Antibody variants against a zinc finger CHCC-type domain-containing protein

The target was a zinc finger CHCC-type domain-containing protein from Pseudomonadota, or possibly one domain of it: MAETHIPYYQNTDGHSVIEIPVKKFKCIGANPPHDHPHIYLDMGKNNSIVCPYCSTLYKYNSTLSEFETIPPNCLVEN

The starting antibody Fv, with its heavy (H:) and light (L:) chains each numbered sequentially, was: VH: EVQLVESGGGLVQPKGSLKLSCAASGFTFSSYPMNWVRQAPGKGLEWVARILGVLGSYVTYYADSVKDRFTISRDDSQSMLYLQMNNLKTEDTAMYYCVRMFFDYWGQGTSVTVSS VL: DIQMTQSPASLSASVGETVTITCRASGNIHDDLAWFQQKQGKSPQLLVYNANTLMDGVPSRFSGSGSGTQYSLKINSLQPEDFGSYYCQHVDATSFTFGGGTKLEIK

All structures and outcomes here were predicted by computation, not measured.

1. We began with H:G53N, in CDR-H2, where the glycine had no consistent contact with the target. The variant ranked higher than the starting design and became the running best. The asparagine formed a hydrogen bond to target Ser55, and nearby H:Leu55 settled against target Ser16 and Ser55. A short polar side chain probably helped anchor the loop.

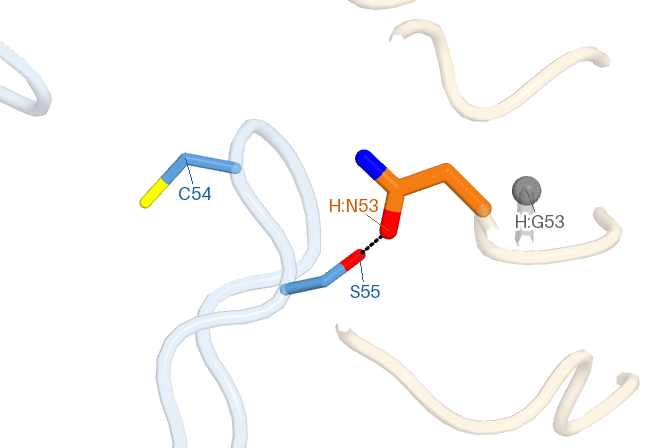
H:G53N beside target Cys54 and Ser55, with the old residue in gray, the new one in orange and the target's residues in blue. The close-ups each come from a single predicted structure, whose polar contacts are dashed; a bond that most other predictions lack is treated as absent in the text.

2. Next came H:N53Y with L:A93T. H:Asn53 held the bond to target Ser55, while L:Ala93, in CDR-L3, rested on target Ile49. Predicted binding was greatly reduced, and both mutations were dropped. The tyrosine only grazed target Ser55, and H:Leu55 traded its serine partners for target Val17 and Leu57; the threonine still met target Ile49. The lost bond and rearranged loop contacts offered a plausible cause, although the threonine may have contributed.

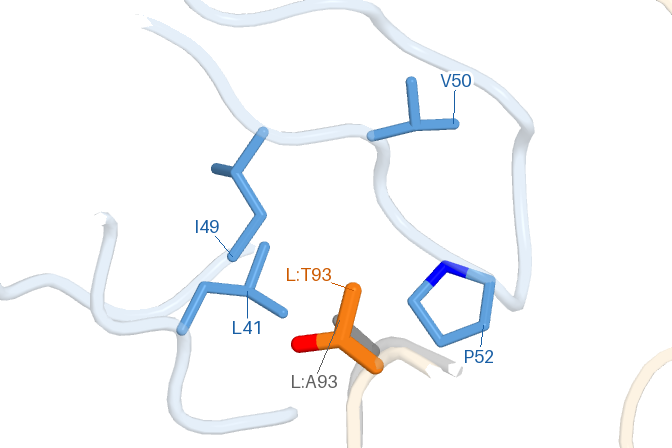
L:A93T with target Leu41, Ile49, Val50 and Pro52.

3. H:F102Y was paired with L:Y49V. The CDR-H3 phenylalanine lay against target His36, Pro37 and Tyr53, and the framework tyrosine touched the same proline. Together the mutations were predicted to improve binding, and both joined the running best. Each new side chain kept its predecessor's partners, so the contacts did not explain the gain or show which mutation supplied it.

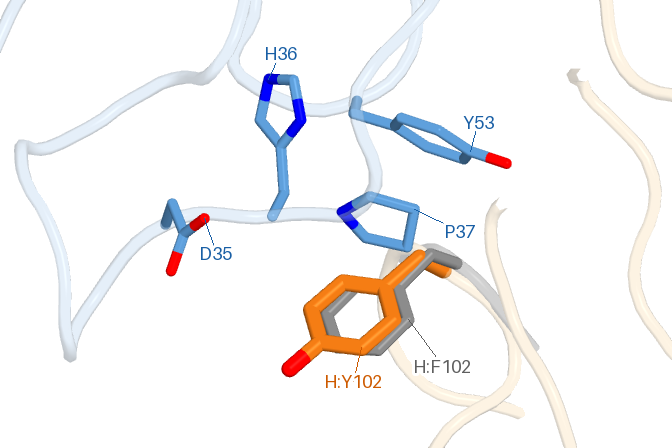
H:F102Y with target Asp35, His36, Pro37 and Tyr53.

4. H:R50K changed a CDR-H2 arginine that leaned on target Pro52 and hydrogen-bonded to its backbone. Predicted binding was essentially unchanged, and the arginine stayed. Lysine preserved the bond, though not the packing, suggesting that either long, basic donor could serve this backbone carbonyl.

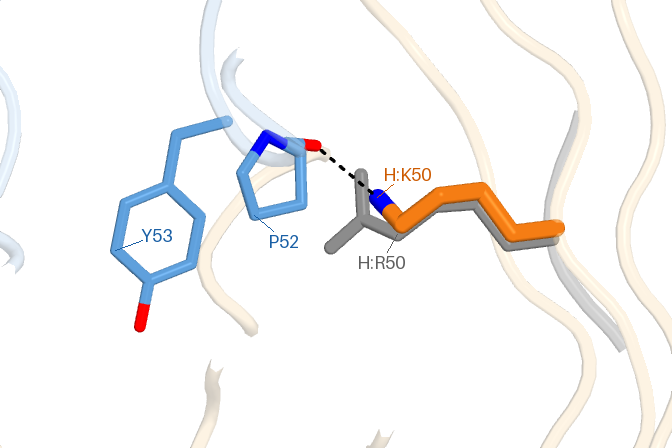
H:R50K near target Pro52 and Tyr53.

5. With H:Y102V, valine replaced the ring that spanned target His36, Pro37 and Tyr53. This variant ranked lower and was set aside. Valine met target Pro52 and Tyr53 but no longer reached the histidine or Pro37. Elsewhere, H:Met101 lost target His36 and Cys54, and the backbone of L:His30 lost its bond to target Lys26. The short, branched side chain was probably too small to cover this patch.

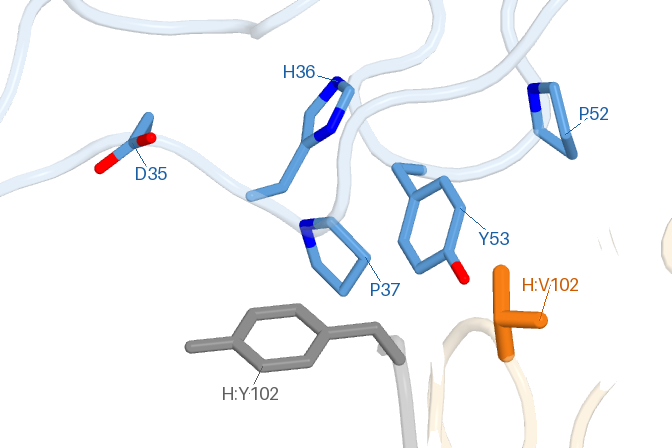
H:Y102V among target Asp35, His36, Pro37, Pro52 and Tyr53.

6. L:D32T and L:F96V were made together. In the running best, the CDR-L1 aspartate touched target Ile39 and Tyr40 and bonded to the latter's backbone, while the CDR-L3 phenylalanine sat against target Pro52. The pair was predicted to be helpful and was carried forward. Threonine kept the backbone bond and the isoleucine contact, whereas valine had no regular partner. H:Pro33 now met target Tyr53, and H:Leu52 met target Pro52. A neutral side chain may have been easier to bury than aspartate, or removing the ring may have let the heavy chain settle closer; neither mutation was tested alone.

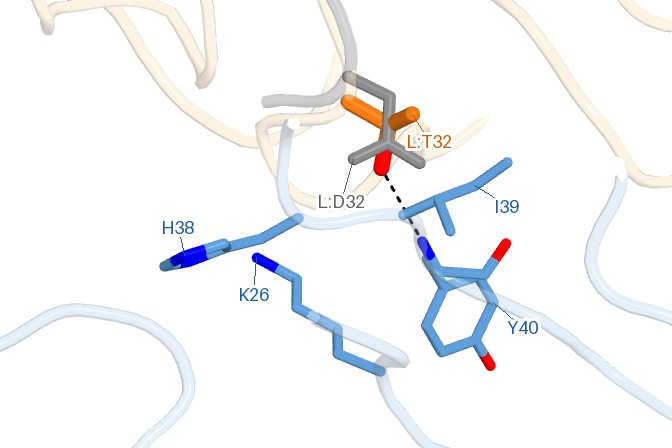
L:D32T with target Lys26, His38, Ile39 and Tyr40.

7. L:I29L altered a CDR-L1 residue that only brushed target Tyr40. It was predicted to be harmless but brought no clear gain, so it was not kept. Leucine was just as peripheral, which probably explained why exchanging these similar hydrophobic residues mattered so little.

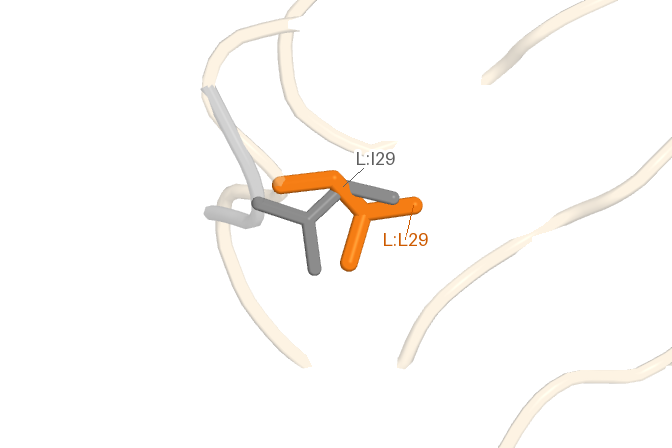
L:I29L, with no target residue near enough to appear.

8. Back in CDR-H2, H:L55Q replaced the leucine lying against target Ser16 and Ser55. The variant ranked about level with the running best, which stayed in place. Glutamine still touched target Ser55 and gained a hydrogen bond to the backbone of target His15. That bond may have offset the packing it gave up.

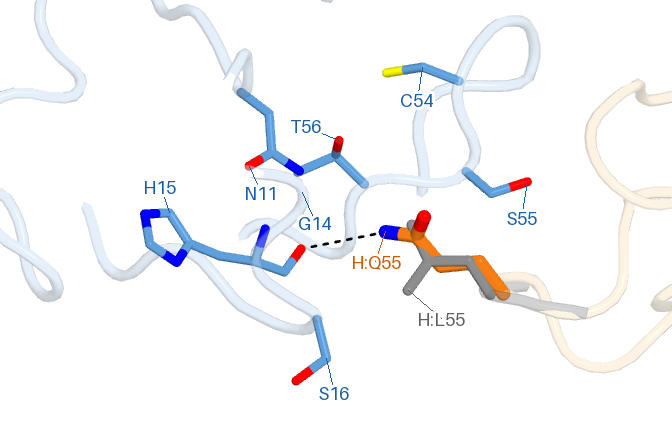
H:L55Q with target residues including His15, Ser16 and Ser55.

9. H:G56Q was combined with L:V91N. The CDR-H2 glycine scarcely reached target Ser55, and the CDR-L3 valine nestled against target Ile39 and Tyr53. The combination was predicted to impair binding severely and was discarded. Yet glutamine bonded to the backbones of target Ser16 and Ser55, and asparagine bonded to target Tyr53. In exchange, L:Asn91 lacked the isoleucine contact, and H:Leu55 left target Ser55. The new bonds apparently could not pay for a polar group in a hydrophobic spot, the loss of a flexible glycine, or both.

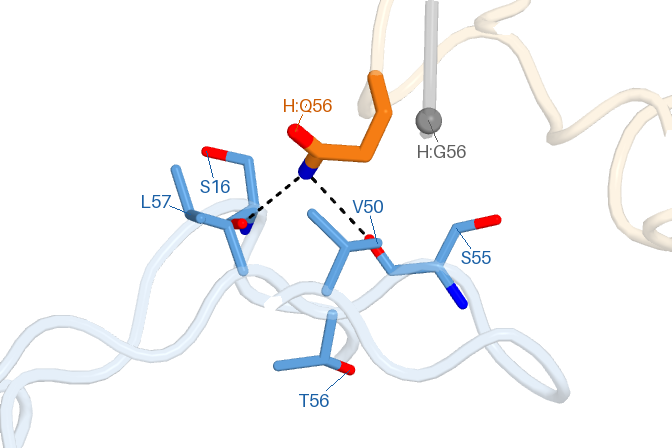
H:G56Q with target Ser16, Val50, Ser55, Thr56 and Leu57.

10. L:V49Y restored the original framework residue, and L:A93L accompanied it. The valine had touched target Pro37, and the alanine target Ile49. Predicted binding was reduced, and neither mutation was retained. Tyrosine kept the proline contact, while leucine extended across target Ile49, Val50 and Pro52. These added contacts did not explain the decline. Leucine may have crowded the interface, or the reversion may have undone part of the gain in variant 3.

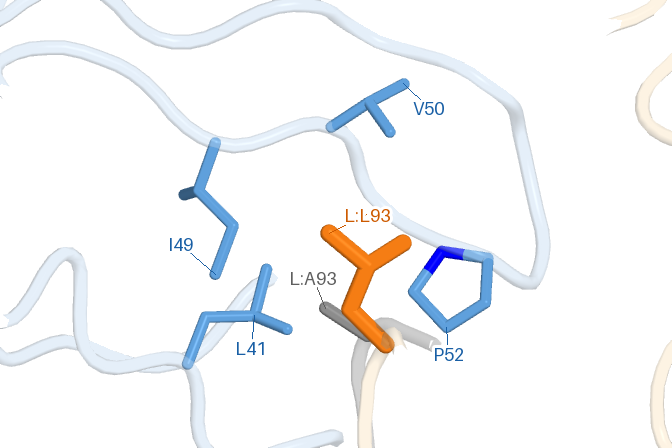
L:A93L beside target Leu41, Ile49, Val50 and Pro52.

11. H:M101T came with L:A93S. The CDR-H3 methionine contacted target His36 and Tyr53, and the alanine again faced target Ile49. There was little change in predicted binding, and the running best stood. Threonine retained only the tyrosine contact, and serine kept the isoleucine. The methionine's reach to the histidine therefore seemed dispensable, and serine was probably small enough to stand in for alanine.

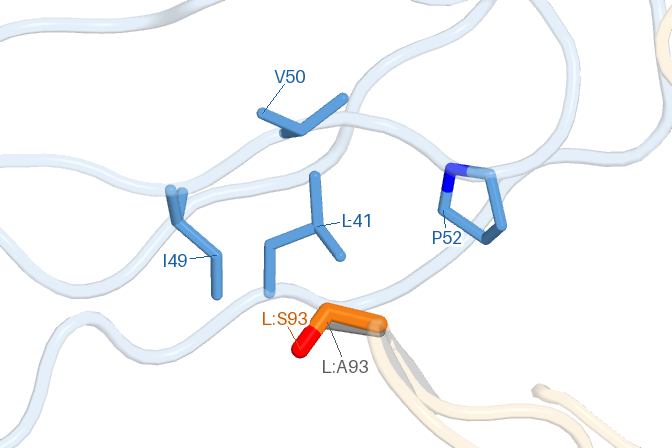
L:A93S near target Leu41, Ile49, Val50 and Pro52.

12. L:V91A and L:A93V swapped two CDR-L3 residues, the valine against target Ile39 and Tyr53 and the alanine against target Ile49. The swap ranked worse and was not adopted. L:Ala91 hardly reached either partner, while L:Val93 found no new one. Lost hydrophobic packing at L:91 would also fit variant 9, although extra bulk at L:93 would fit variants 2 and 10.

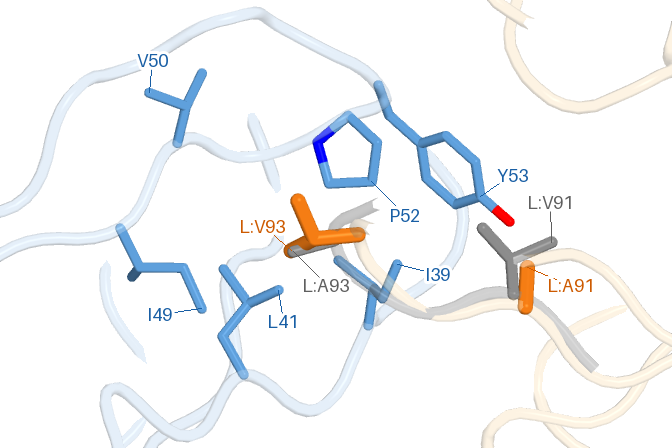
L:V91A and L:A93V with target residues including Ile39, Ile49 and Tyr53.

13. H:L52Q and H:Y102Q introduced two glutamines. The CDR-H2 leucine had rested on target Pro52, and the tyrosine on target His36, Pro37 and Tyr53. The variant ranked about the same and did not replace the running best. H:Gln52 kept its proline contact and added bonds to target Ser55 and the backbone of target Cys51. H:Gln102 retained the tyrosine's partners, though H:Met101 shifted from target His36 to Pro52. Reach may thus have mattered more than aromaticity at H:102, unless the new bonds masked a cost.

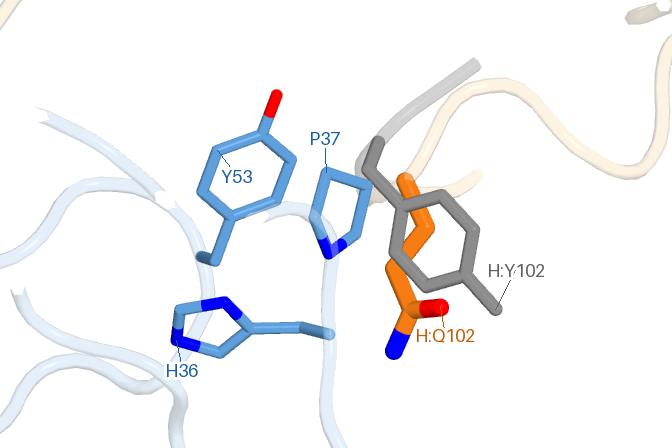
H:Y102Q with target His36, Pro37 and Tyr53.

14. H:P33R was tried with H:L55I. The CDR-H1 proline touched target Tyr53, and the leucine touched target Ser16 and Ser55. The pair was predicted to be very harmful and was dropped. Arginine bonded to target Ser55 and the backbone of target Tyr53, but H:Leu52 lost target Pro52, H:Met101 lost target His36 and Tyr53, and the isoleucine kept only target Ser55. The long arginine may have pushed its neighbors off the target, though its effect could not be separated from the isoleucine's.

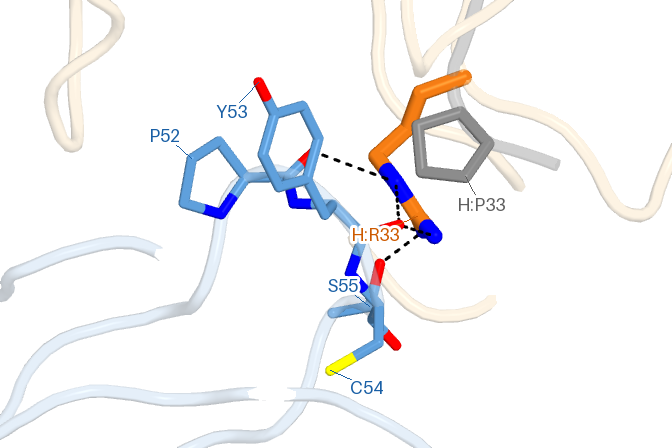
H:P33R with target Pro52, Tyr53, Cys54 and Ser55.

15. L:D31W was joined by L:N50D. The CDR-L1 aspartate made only glancing contact with target Lys26, while the CDR-L2 asparagine lay against target His38 and bonded to its backbone. Predicted binding stayed much the same, and neither mutation was kept. Tryptophan reached target Met1 and Glu3, and L:Asp50 preserved the histidine contacts while adding target Pro37. Touching a possibly mobile chain end may have been worth little.

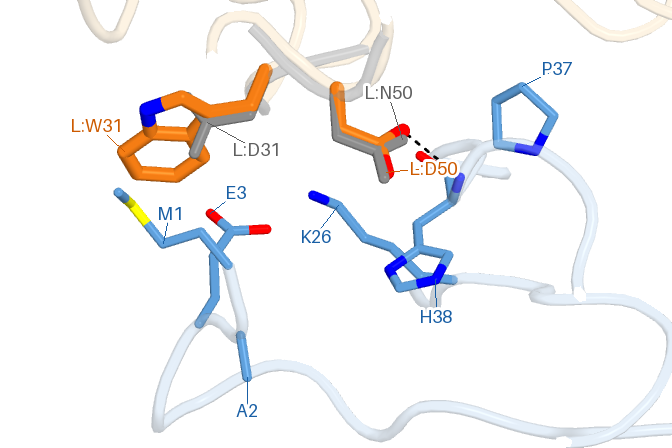
L:D31W and L:N50D with target Met1, Ala2, Glu3, Lys26, Pro37 and His38.

The overall best was variant 6, carrying H:G53N, H:F102Y, L:D32T, L:Y49V and L:F96V. It ranked far higher than the start, and its interface was predicted with confidence.

Its sequence was: VH: EVQLVESGGGLVQPKGSLKLSCAASGFTFSSYPMNWVRQAPGKGLEWVARILNVLGSYVTYYADSVKDRFTISRDDSQSMLYLQMNNLKTEDTAMYYCVRMYFDYWGQGTSVTVSS VL: DIQMTQSPASLSASVGETVTITCRASGNIHDTLAWFQQKQGKSPQLLVVNANTLMDGVPSRFSGSGSGTQYSLKINSLQPEDFGSYYCQHVDATSVTFGGGTKLEIK

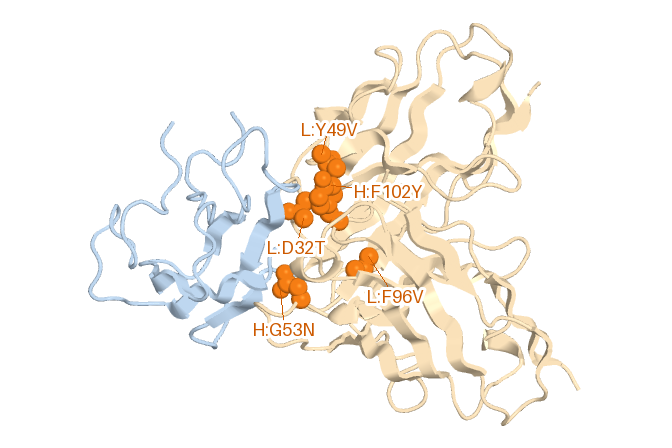
The final complex, with the target in pale blue, the antibody in pale orange and side chains that differ from the start as orange spheres.

Against this target, the predictions favored close packing around its Pro52 and Tyr53. H:Arg50 and H:Leu52 covered the proline, while H:Pro33, H:Met101, H:Tyr102 and L:Val91 surrounded the tyrosine. H:102 appeared to need a side chain long enough to reach target His36 and Pro37 as well, L:91 a hydrophobic one that also met target Ile39, and L:93 a small one against target Ile49. The evidence for those two light-chain positions came only from paired mutations, as did the support for valines at L:49 and L:96.

Around this core, the predictions favored compact hydrogen-bonding residues: H:Asn53 at target Ser55, the only gain traced to a single mutation, along with L:Thr32 and L:Asn50 on the backbone of target Tyr40 and His38. They disfavored valine at H:102, and also variants that included tyrosine at H:53, arginine at H:33, glutamine at H:56, alanine or asparagine at L:91, or residues larger than serine at L:93. Extra hydrogen bonds did not improve predicted binding when existing packing was lost along the way.